The target is an OsmC family peroxiredoxin from Myxococcia: MVEIQVVYEGDLHTRCTHGPSGSALETDAPKDNEGRGERFSPTDLLATSLGSCMLTTMGILARRRGWAFEGARARVEKHMVATPERRIGRLVVALELPAVPGEARPLLERAAHACPVKRSLHPDVAVDVHFRWDV

The starting binder is a nanobody (VHH) of 120 residues: QVKLQQSGGGLVQPGGSLRLSCAASESISSDYVGGWYRQAPGNQRELVATIFSDGGTYYADSVKGRFTISRDNAKNTVYLQMNNLEPGDTAVYYCNLWRFPSDYGLADYWGQGTQVTVSS

The two are predicted to dock like this:
């Protein structure tokens, strides 16, 4: 069990503290939703968590196999829908990945799709993942 | 903990065939990825073949067309059929099963190794 404390500080702004580590982050509602838009929004954090999770699960496998993985990066696009209700409709994840043995690529791609955040998303959220190797 | 028991292997002449088996102590019908690796003396362990839970397969270029990986979920067993064996295929072969269980780290299991020797 991991406890995260979230405090509403006014002006549609929150402060979040990760209990085990004391690490903190802050959120704002986005400007197009009456927020300040100076920090990640709550749905930006959801999108961020997908990119981070995919890289983390890939990194775990790569480390266990001795494949160098440093410098891997993800770009995540968050696409909102307004109807029938406001939500994330699509997340596009572009992974830019270093050289690994060619036979490792399909295993690492499977690891990305196995990430717990992806498995925790509502089925109606479309997830498009693109792998670019040797970049 | 999943235990992997390997069988098969041995000495064979060039052009010959062998079939390796890897029996798991519990069901592999979930999202386990099956694989065979090999390690010759003085070399790093290399991935030879992969089979995903949906039946998709991948092969190293050095064995493509000669080796076939398969799985029998009812017997919790992964197989490697090795045809047209060459002296360069001589190695200890290790089976592997891995997956990411929900919310927890990598589950990664290895067989004990099976010697394959192709006499020149």
């Amino acid at each position: 069990m991991v406890e995260i404390q979230v405090v509403y500080e006014g002006d549609l702004h929150t402060r979040c503290t990760h209990g085990p580590s004391g690490s903190a982050l802050e959120t704002d509602a986005p400007k197009d939703n009456e927020g300040r838009g100076e920090r990640f929004s709550p749905t930006d954090l959801l999108a961020t968590s997908l990119g981070s999770c995919m890289l983390t699960t890939m990194g775990i496998l790569a480390r266990r196999r001795g494949w160098a993985f440093e410098g891997a990066r993800a770009r995540v696009e968050k696409h909102m829908v307004a109807t029938p209700e406001r939500r994330i409709g699509r997340l596009v994840v572009a992974l830019e990945l270093p050289a690994v043995p060619g036979e490792a690529r399909p295993l690492l791609e499977r690891a990305a799709h196995a990430c717990p955040v992806k498995r925790s998303l509502h089925p109606d959220v479309a997830v498009d993942v693109h792998f670019r190797w040797d970049v | 903990q999943v235990k992997l028991q390997q069988s098969g292997g041995g000495l064979v002449q060039p052009g010959g065939s062998l079939r390796l088996s890897c029996a798991a102590s519990e069901s592999i019908s979930s999202d386990y990825v099956g694989g065979w690796y090999r390690q010759a003396p003085g070399n790093q362990r290399e991935l030879v073949a992969t089979i995903f839970s949906d039946g998709g397969t991948y092969y190293a270029d050095s064995v493509k067309g000669r080796f076939t990986i398969s799985r029998d979920n009812a017997k919790n067993t992964v197989y490697l059929q090795m045809n047209n064996l060459e002296p360069g295929d001589t190695a200890v072969y290790y089976c592997n099963l891995w997956r990411f269980p929900s919310d927890y780290g990598l589950a990664d299991y290895w067989g004990q190794g099976t010697q394959v020797t192709v006499s020149s």

The site is largely helical. Target residues I60, L61, L107, A111 and A114 form a nonpolar patch, accompanied by the arginines R64, R65 and R110. The nanobody's CDR3 covers the patch with W98, F100 and L106 and meets R64 and R65 with polar side chains, while CDR2 lies against target P106, L107 and R110. Numbering is sequential along each chain and follows no antibody scheme.

All structures here are computed, and every effect on binding is a judgment from a model's assessment of the interface, not a measurement. Each variant is made from and compared with the template, the best design up to that point.

The first variant is N96→E + L106→Y + D108→W, all in CDR3. N96 hydrogen-bonds to target R65, L106 rests against I60, L61 and R64, and D108 forms salt bridges with R64 and R65. The variant is predicted to bind much more weakly. The model cannot place it reliably, so its contacts are unknown. Lost charge pairing and added bulk are both plausible causes.

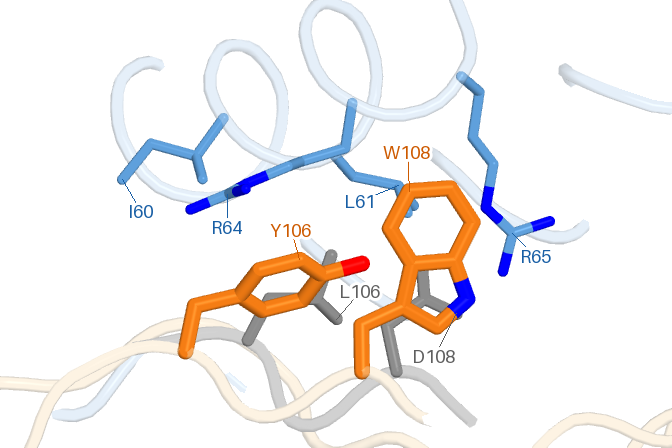
L106→Y and D108→W are shown with old side chains in gray, new ones in orange, and target I60, L61, R64 and R65 in blue. The close-ups each come from a single predicted structure, whose polar contacts are dashed; the text goes by what most predictions agree on, which may be fewer bonds.

D31→Y + V33→Y + Y58→W puts larger aromatic residues in CDR1 and CDR2. D31 pairs with target R119, V33 grazes R110, and Y58 lies on P106. The predicted effect is negative, and no dependable binding geometry emerges. The loss of the D31 salt bridge may contribute, as may crowding by the rings, but the mutations cannot be judged separately.

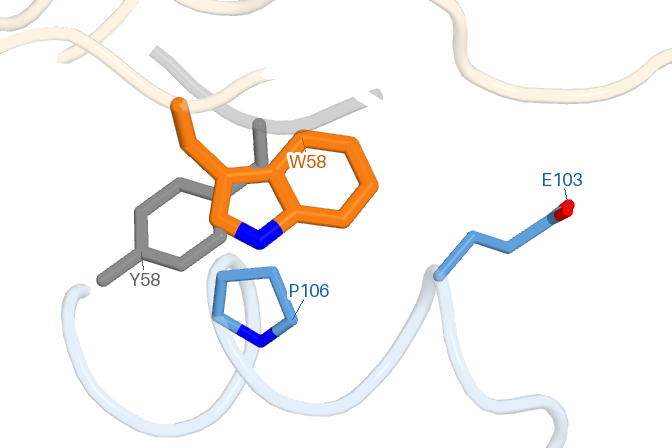
Y58→W is shown beside target E103 and P106.

D103→N changes a CDR3 residue that has only marginal contact with target P116. The calculation strongly disfavors it and leaves the binder's placement uncertain. The contacts do not explain this. Since asparagine keeps the size of aspartate without its charge, the carboxylate may help to shape the loop or attract it to an arginine-rich surface.

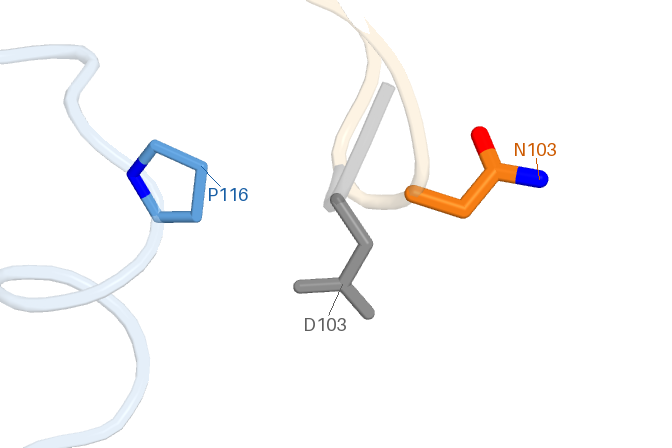
D103→N is shown near target P116.

D103→Y puts an aromatic ring at the same position on the edge of target P116. This is a poorer predicted binder than the template, again without a well-defined complex, although the penalty is smaller than with asparagine. Both replacements are neutral, which suggests that the missing charge matters more than size.

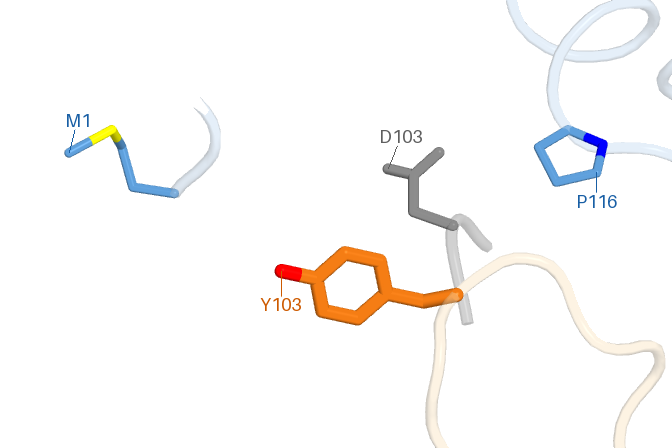
D103→Y is shown with target M1 and P116.

D108→W, this time alone, replaces the CDR3 aspartate that pairs with target R64 and R65. It is predicted to weaken binding greatly, and the model settles on no clear arrangement. An indole can stack against arginine but cannot balance its charge, so the salt bridges probably matter. This mutation could by itself account for the first variant's result, though that does not show the other two to be harmless.

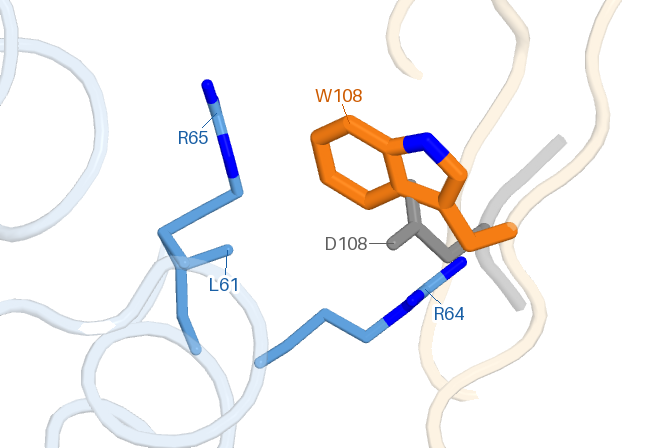
D108→W is shown with target L61, R64 and R65.

In F52→M + D103→R + L106→V, CDR2 gives up a ring that touches target P106 and R110. In CDR3, the charge near P116 is reversed and the leucine against I60, L61 and R64 is shortened. The result is a far poorer predicted binder with no reliable placement. The charge reversal is a likely contributor, given the other replacements of D103, and reduced nonpolar contact may add to it.

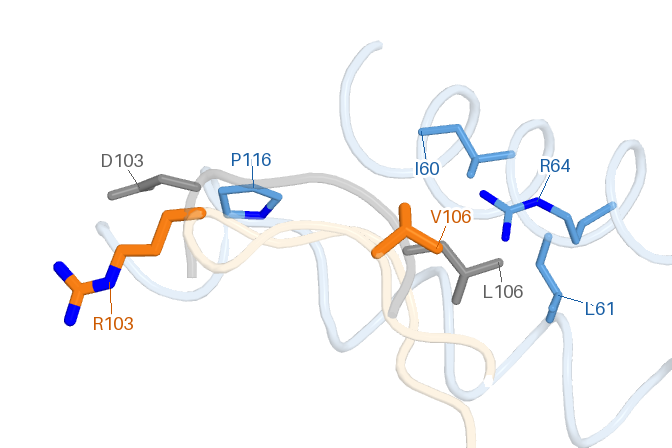
L106→V and D103→R, with the variant laid onto the template's pose, are shown with target I60, L61, R64 and P116.

V33→S + F52→M + L106→F alters all three CDRs. V33 brushes target R110, F52 covers P106 and R110, and L106 meets I60, L61 and R64. The predicted effect is strongly negative, and the complex is too uncertain to describe. F52→M is shared with the preceding variant, hinting that a flexible chain substitutes poorly for the flat ring, but neither variant isolates it.

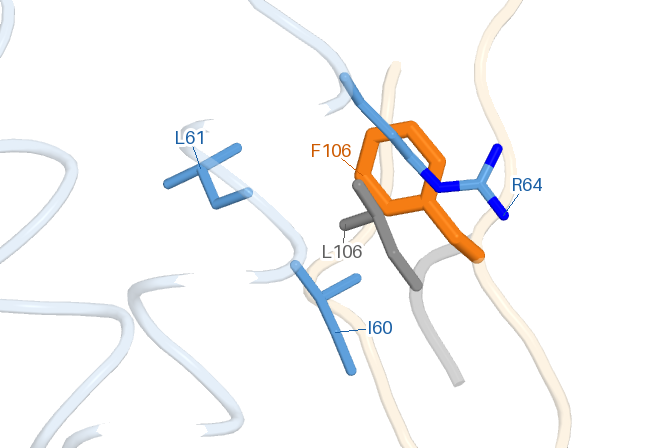
L106→F is shown against target I60, L61 and R64.

V33→T + W98→Y + R99→Y combines one CDR1 mutation with two in CDR3. V33 lies at the fringe of target R110, W98 spans L61, L107, R110 and A111, and R99 has no persistent target contact. This variant is predicted to bind much more tightly and becomes the template.

Y98 retains only the contact with L61, and neither T33 nor Y99 steadily touches the target. Binder L47 also loses contact with target L107, and binder F100 with I60, so these contact changes do not explain the gain. A smaller ring at 98 may let CDR3 settle more comfortably, or removing R99 may ease repulsion from the target's arginines. The credit belongs to the three mutations together.

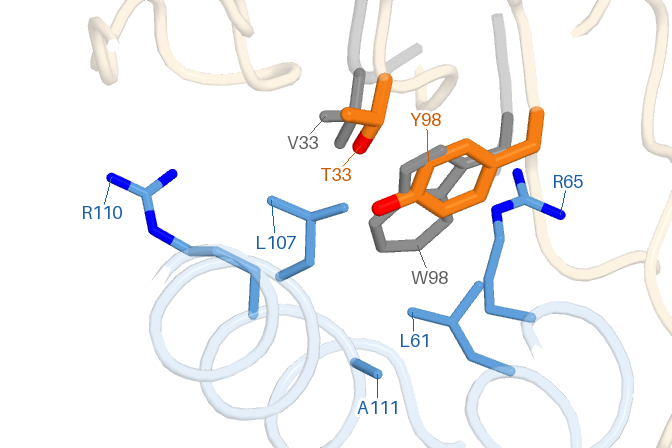
W98→Y and V33→T are shown with target L61, R65, L107, R110 and A111.

L106→M exchanges a branched CDR3 side chain, now touching target L61 and R64, for a longer, more flexible one. Predicted binding is essentially unchanged, and the template keeps leucine. M106 reaches I60 as well and forms a backbone hydrogen bond with R64, while binder F100 regains I60. However, binder Y104 loses its contacts with target C53, I60 and P116, so gains and losses may cancel.

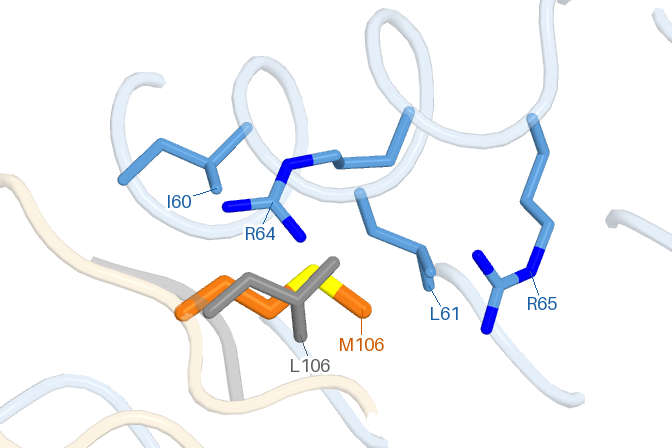
L106→M is shown with target I60, L61, R64 and R65.

T50→L + D54→Y + F100→V involves both CDR2 and CDR3. In the template, T50 touches target L107, D54 forms a salt bridge with R110, and F100 sits among T57, L61, A111 and A114. The variant is strongly disfavored by the calculation, which finds no trustworthy pose. Valine probably cannot fill the space of the phenyl ring, and tyrosine cannot supply the charge of D54, though their shares of the loss are unknown.

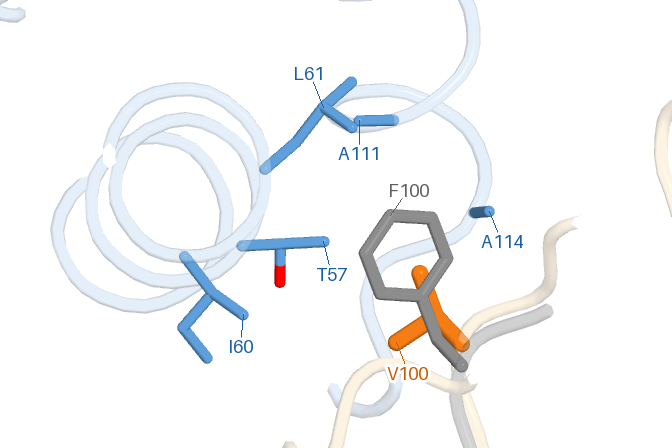
F100→V is shown among target T57, I60, L61, A111 and A114.

P101→V replaces a CDR3 proline that makes no lasting contact with the target. The mutation is predicted to strengthen binding greatly and is carried into the template. V101 makes no steady contact either, but its neighbor F100 now reaches target I60. Proline restricts the backbone, so its removal may let the loop seat the adjacent ring better. A residue can thus influence a modelled interface without being part of it.

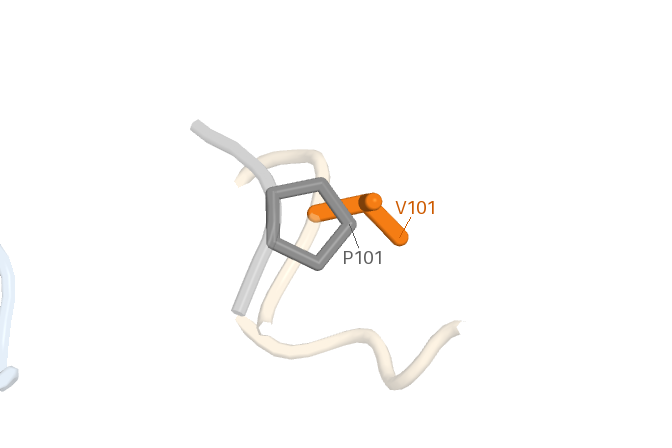
P101→V is shown with no target residue close enough to be drawn.

T50→I + D54→Y + Y98→L changes the residues that meet target L107, R110 and L61, respectively. The variant is predicted to bind more weakly. Each new side chain keeps the same partner, but Y54 merely leans on R110 where D54 formed a salt bridge. Binder D31 and S53 take up polar contacts with R110, while F52 loses target L107 and Y58 loses E103. The rearranged CDR2 contacts may be less favorable, although losing the ring at 98 could also contribute.

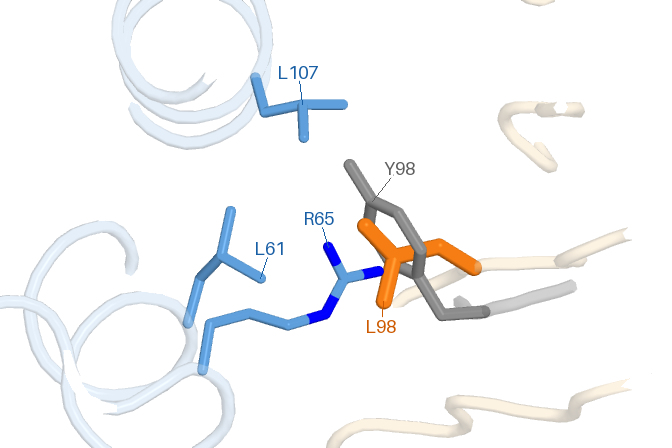
Y98→L is shown with target L61, R65 and L107.

F52→Y adds a hydroxyl to the CDR2 ring that nestles against target P106, L107 and R110. The predicted effect is large and negative. Y52 touches only R110, binder T50 parts from L107, and Y58 parts from E103. A hydroxyl needs both room and a hydrogen-bond partner, and this largely nonpolar spot may offer neither, displacing the ring and its neighbors.

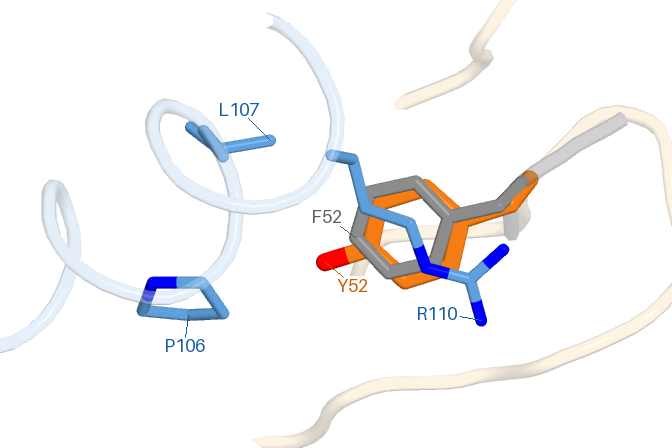
F52→Y is shown with target P106, L107 and R110.

F52→L + Y58→K + G105→R replaces the same phenylalanine, the CDR2 tyrosine against target E103 and P106, and a CDR3 glycine that just reaches I60. This is a much poorer predicted binder, and its position on the target is unresolved. It plausibly suffers both from losing aromatic surface and from bringing positive charge to a site already rich in arginine.

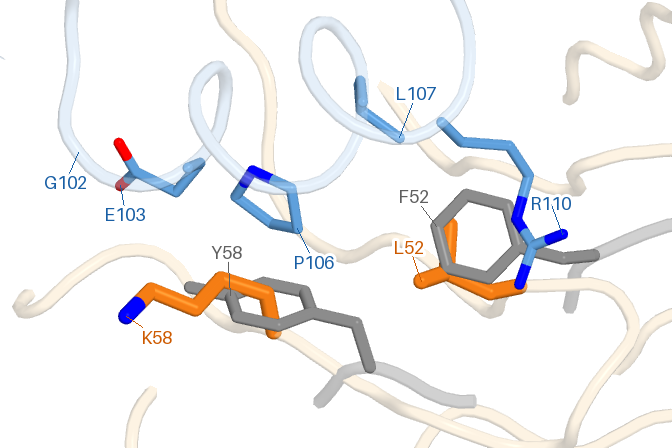
F52→L and Y58→K are shown with target G102, E103, P106, L107 and R110.

L106→M is next made in the template that carries V101, where the leucine touches target I60 and R64. The predicted effect is neutral, and the template stays as it is. Methionine adds contact with L61 and the backbone hydrogen bond with R64, while binder D108 packs less closely against that arginine. In both backgrounds, methionine appears to trade one contact for another.

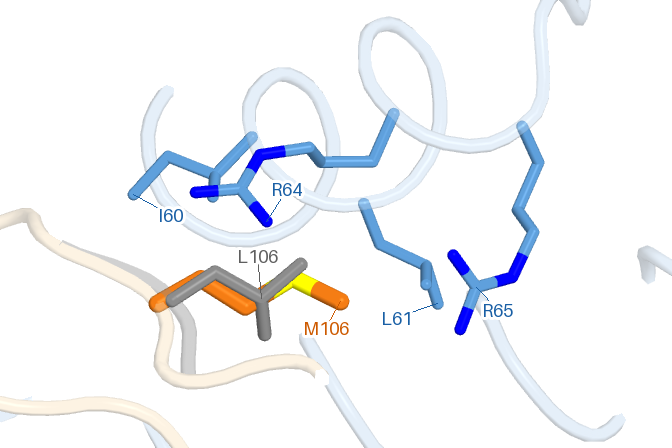
L106→M is shown in the V101 background with target I60, L61, R64 and R65.

G56→D + F100→W + L106→M joins that mutation to two others. G56 in CDR2 is only just in contact with target R110, F100 lies against T57, I60, A111 and A114, and L106 meets I60 and R64. The calculation favors this variant, which becomes the template.

D56 forms a salt bridge with R110, W100 keeps the partners of phenylalanine and adds L61, and M106 makes the same contacts as before. In the framework, Y37 gains a hydrogen bond to target R65, L47 touches L107 and A60 touches E103. Binder D31 loses its salt bridge with R119, and Y58 its contact with E103. Because L106→M alone is neutral, the added charge, the larger ring or both probably supply the gain.

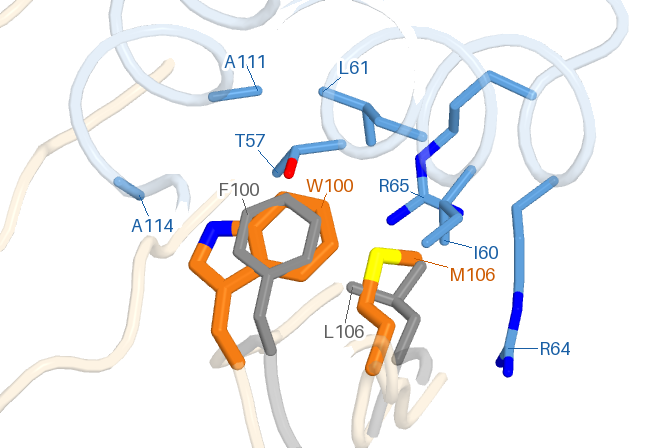
F100→W and L106→M are shown with target T57, I60, L61, R64, R65, A111 and A114.

D54→Y + W100→T + Y104→M replaces a CDR2 partner of target R110 and two CDR3 rings. W100 covers the nonpolar patch, and Y104 lies against C53, T56, I60 and P116. The combination is predicted to weaken binding severely, leaving no credible model of the complex. As in the variant containing F100→V, a small residue at 100 accompanies the loss of D54, so unfilled space and lost charge pairing both remain possible causes, along with the change at 104.

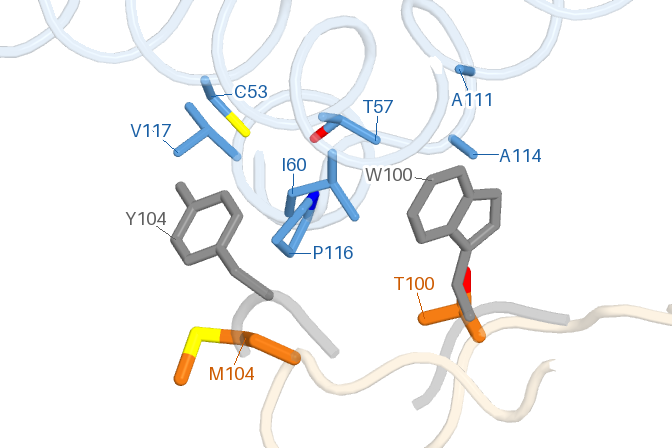
Y104→M and W100→T, with the variant laid onto the template's pose, are shown with target C53, T57, I60, A111, A114, P116 and V117.

The best design overall carries V33→T + G56→D + W98→Y + R99→Y + F100→W + P101→V + L106→M. It is predicted to bind much more tightly than the starting nanobody, and its interface is modelled with confidence.

Its sequence is: QVKLQQSGGGLVQPGGSLRLSCAASESISSDYTGGWYRQAPGNQRELVATIFSDGDTYYADSVKGRFTISRDNAKNTVYLQMNNLEPGDTAVYYCNLYYWVSDYGMADYWGQGTQVTVSS

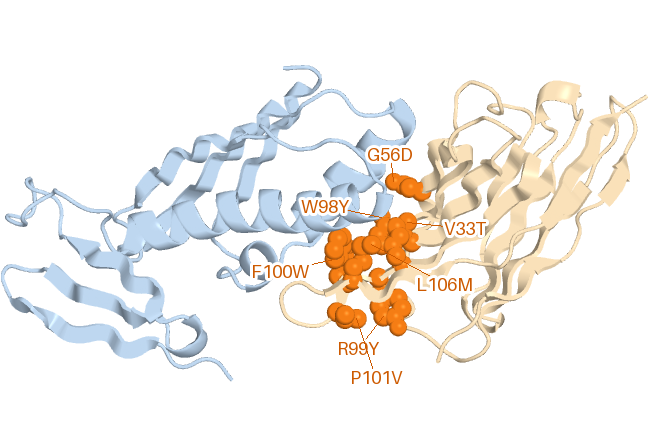
The final complex is shown with the target in pale blue, the binder in pale orange, and the side chains that differ from the start as orange spheres.

Against this target, the predictions favor a binder that covers the nonpolar helical surface and meets the nearby arginines with acidic side chains. In CDR3, this means a large aromatic residue at 100 against target T57, I60, L61, A111 and A114, with leucine or methionine at 106. Tyrosines at 98 and 104 extend that cover in the best design, and valine is preferred to proline at 101, probably for reasons of loop shape. In CDR2, phenylalanine at 52 suits target P106, L107 and R110, supported by T50 and Y58. For the polar contacts, the favored design pairs binder D108 with target R64 and R65, offers R65 hydrogen bonds from Y37 and N96, and sets D54 and D56 against R110.

The clearest things to avoid, each disfavored as a single mutation, are a ring hydroxyl at binder position 52, tryptophan in place of D108, and asparagine or tyrosine in place of D103, despite its slight contact. With less certainty, because the evidence comes from combined mutations, the predictions also argue against a small side chain at 100, the loss of D54, and added positive charge in the binding loops.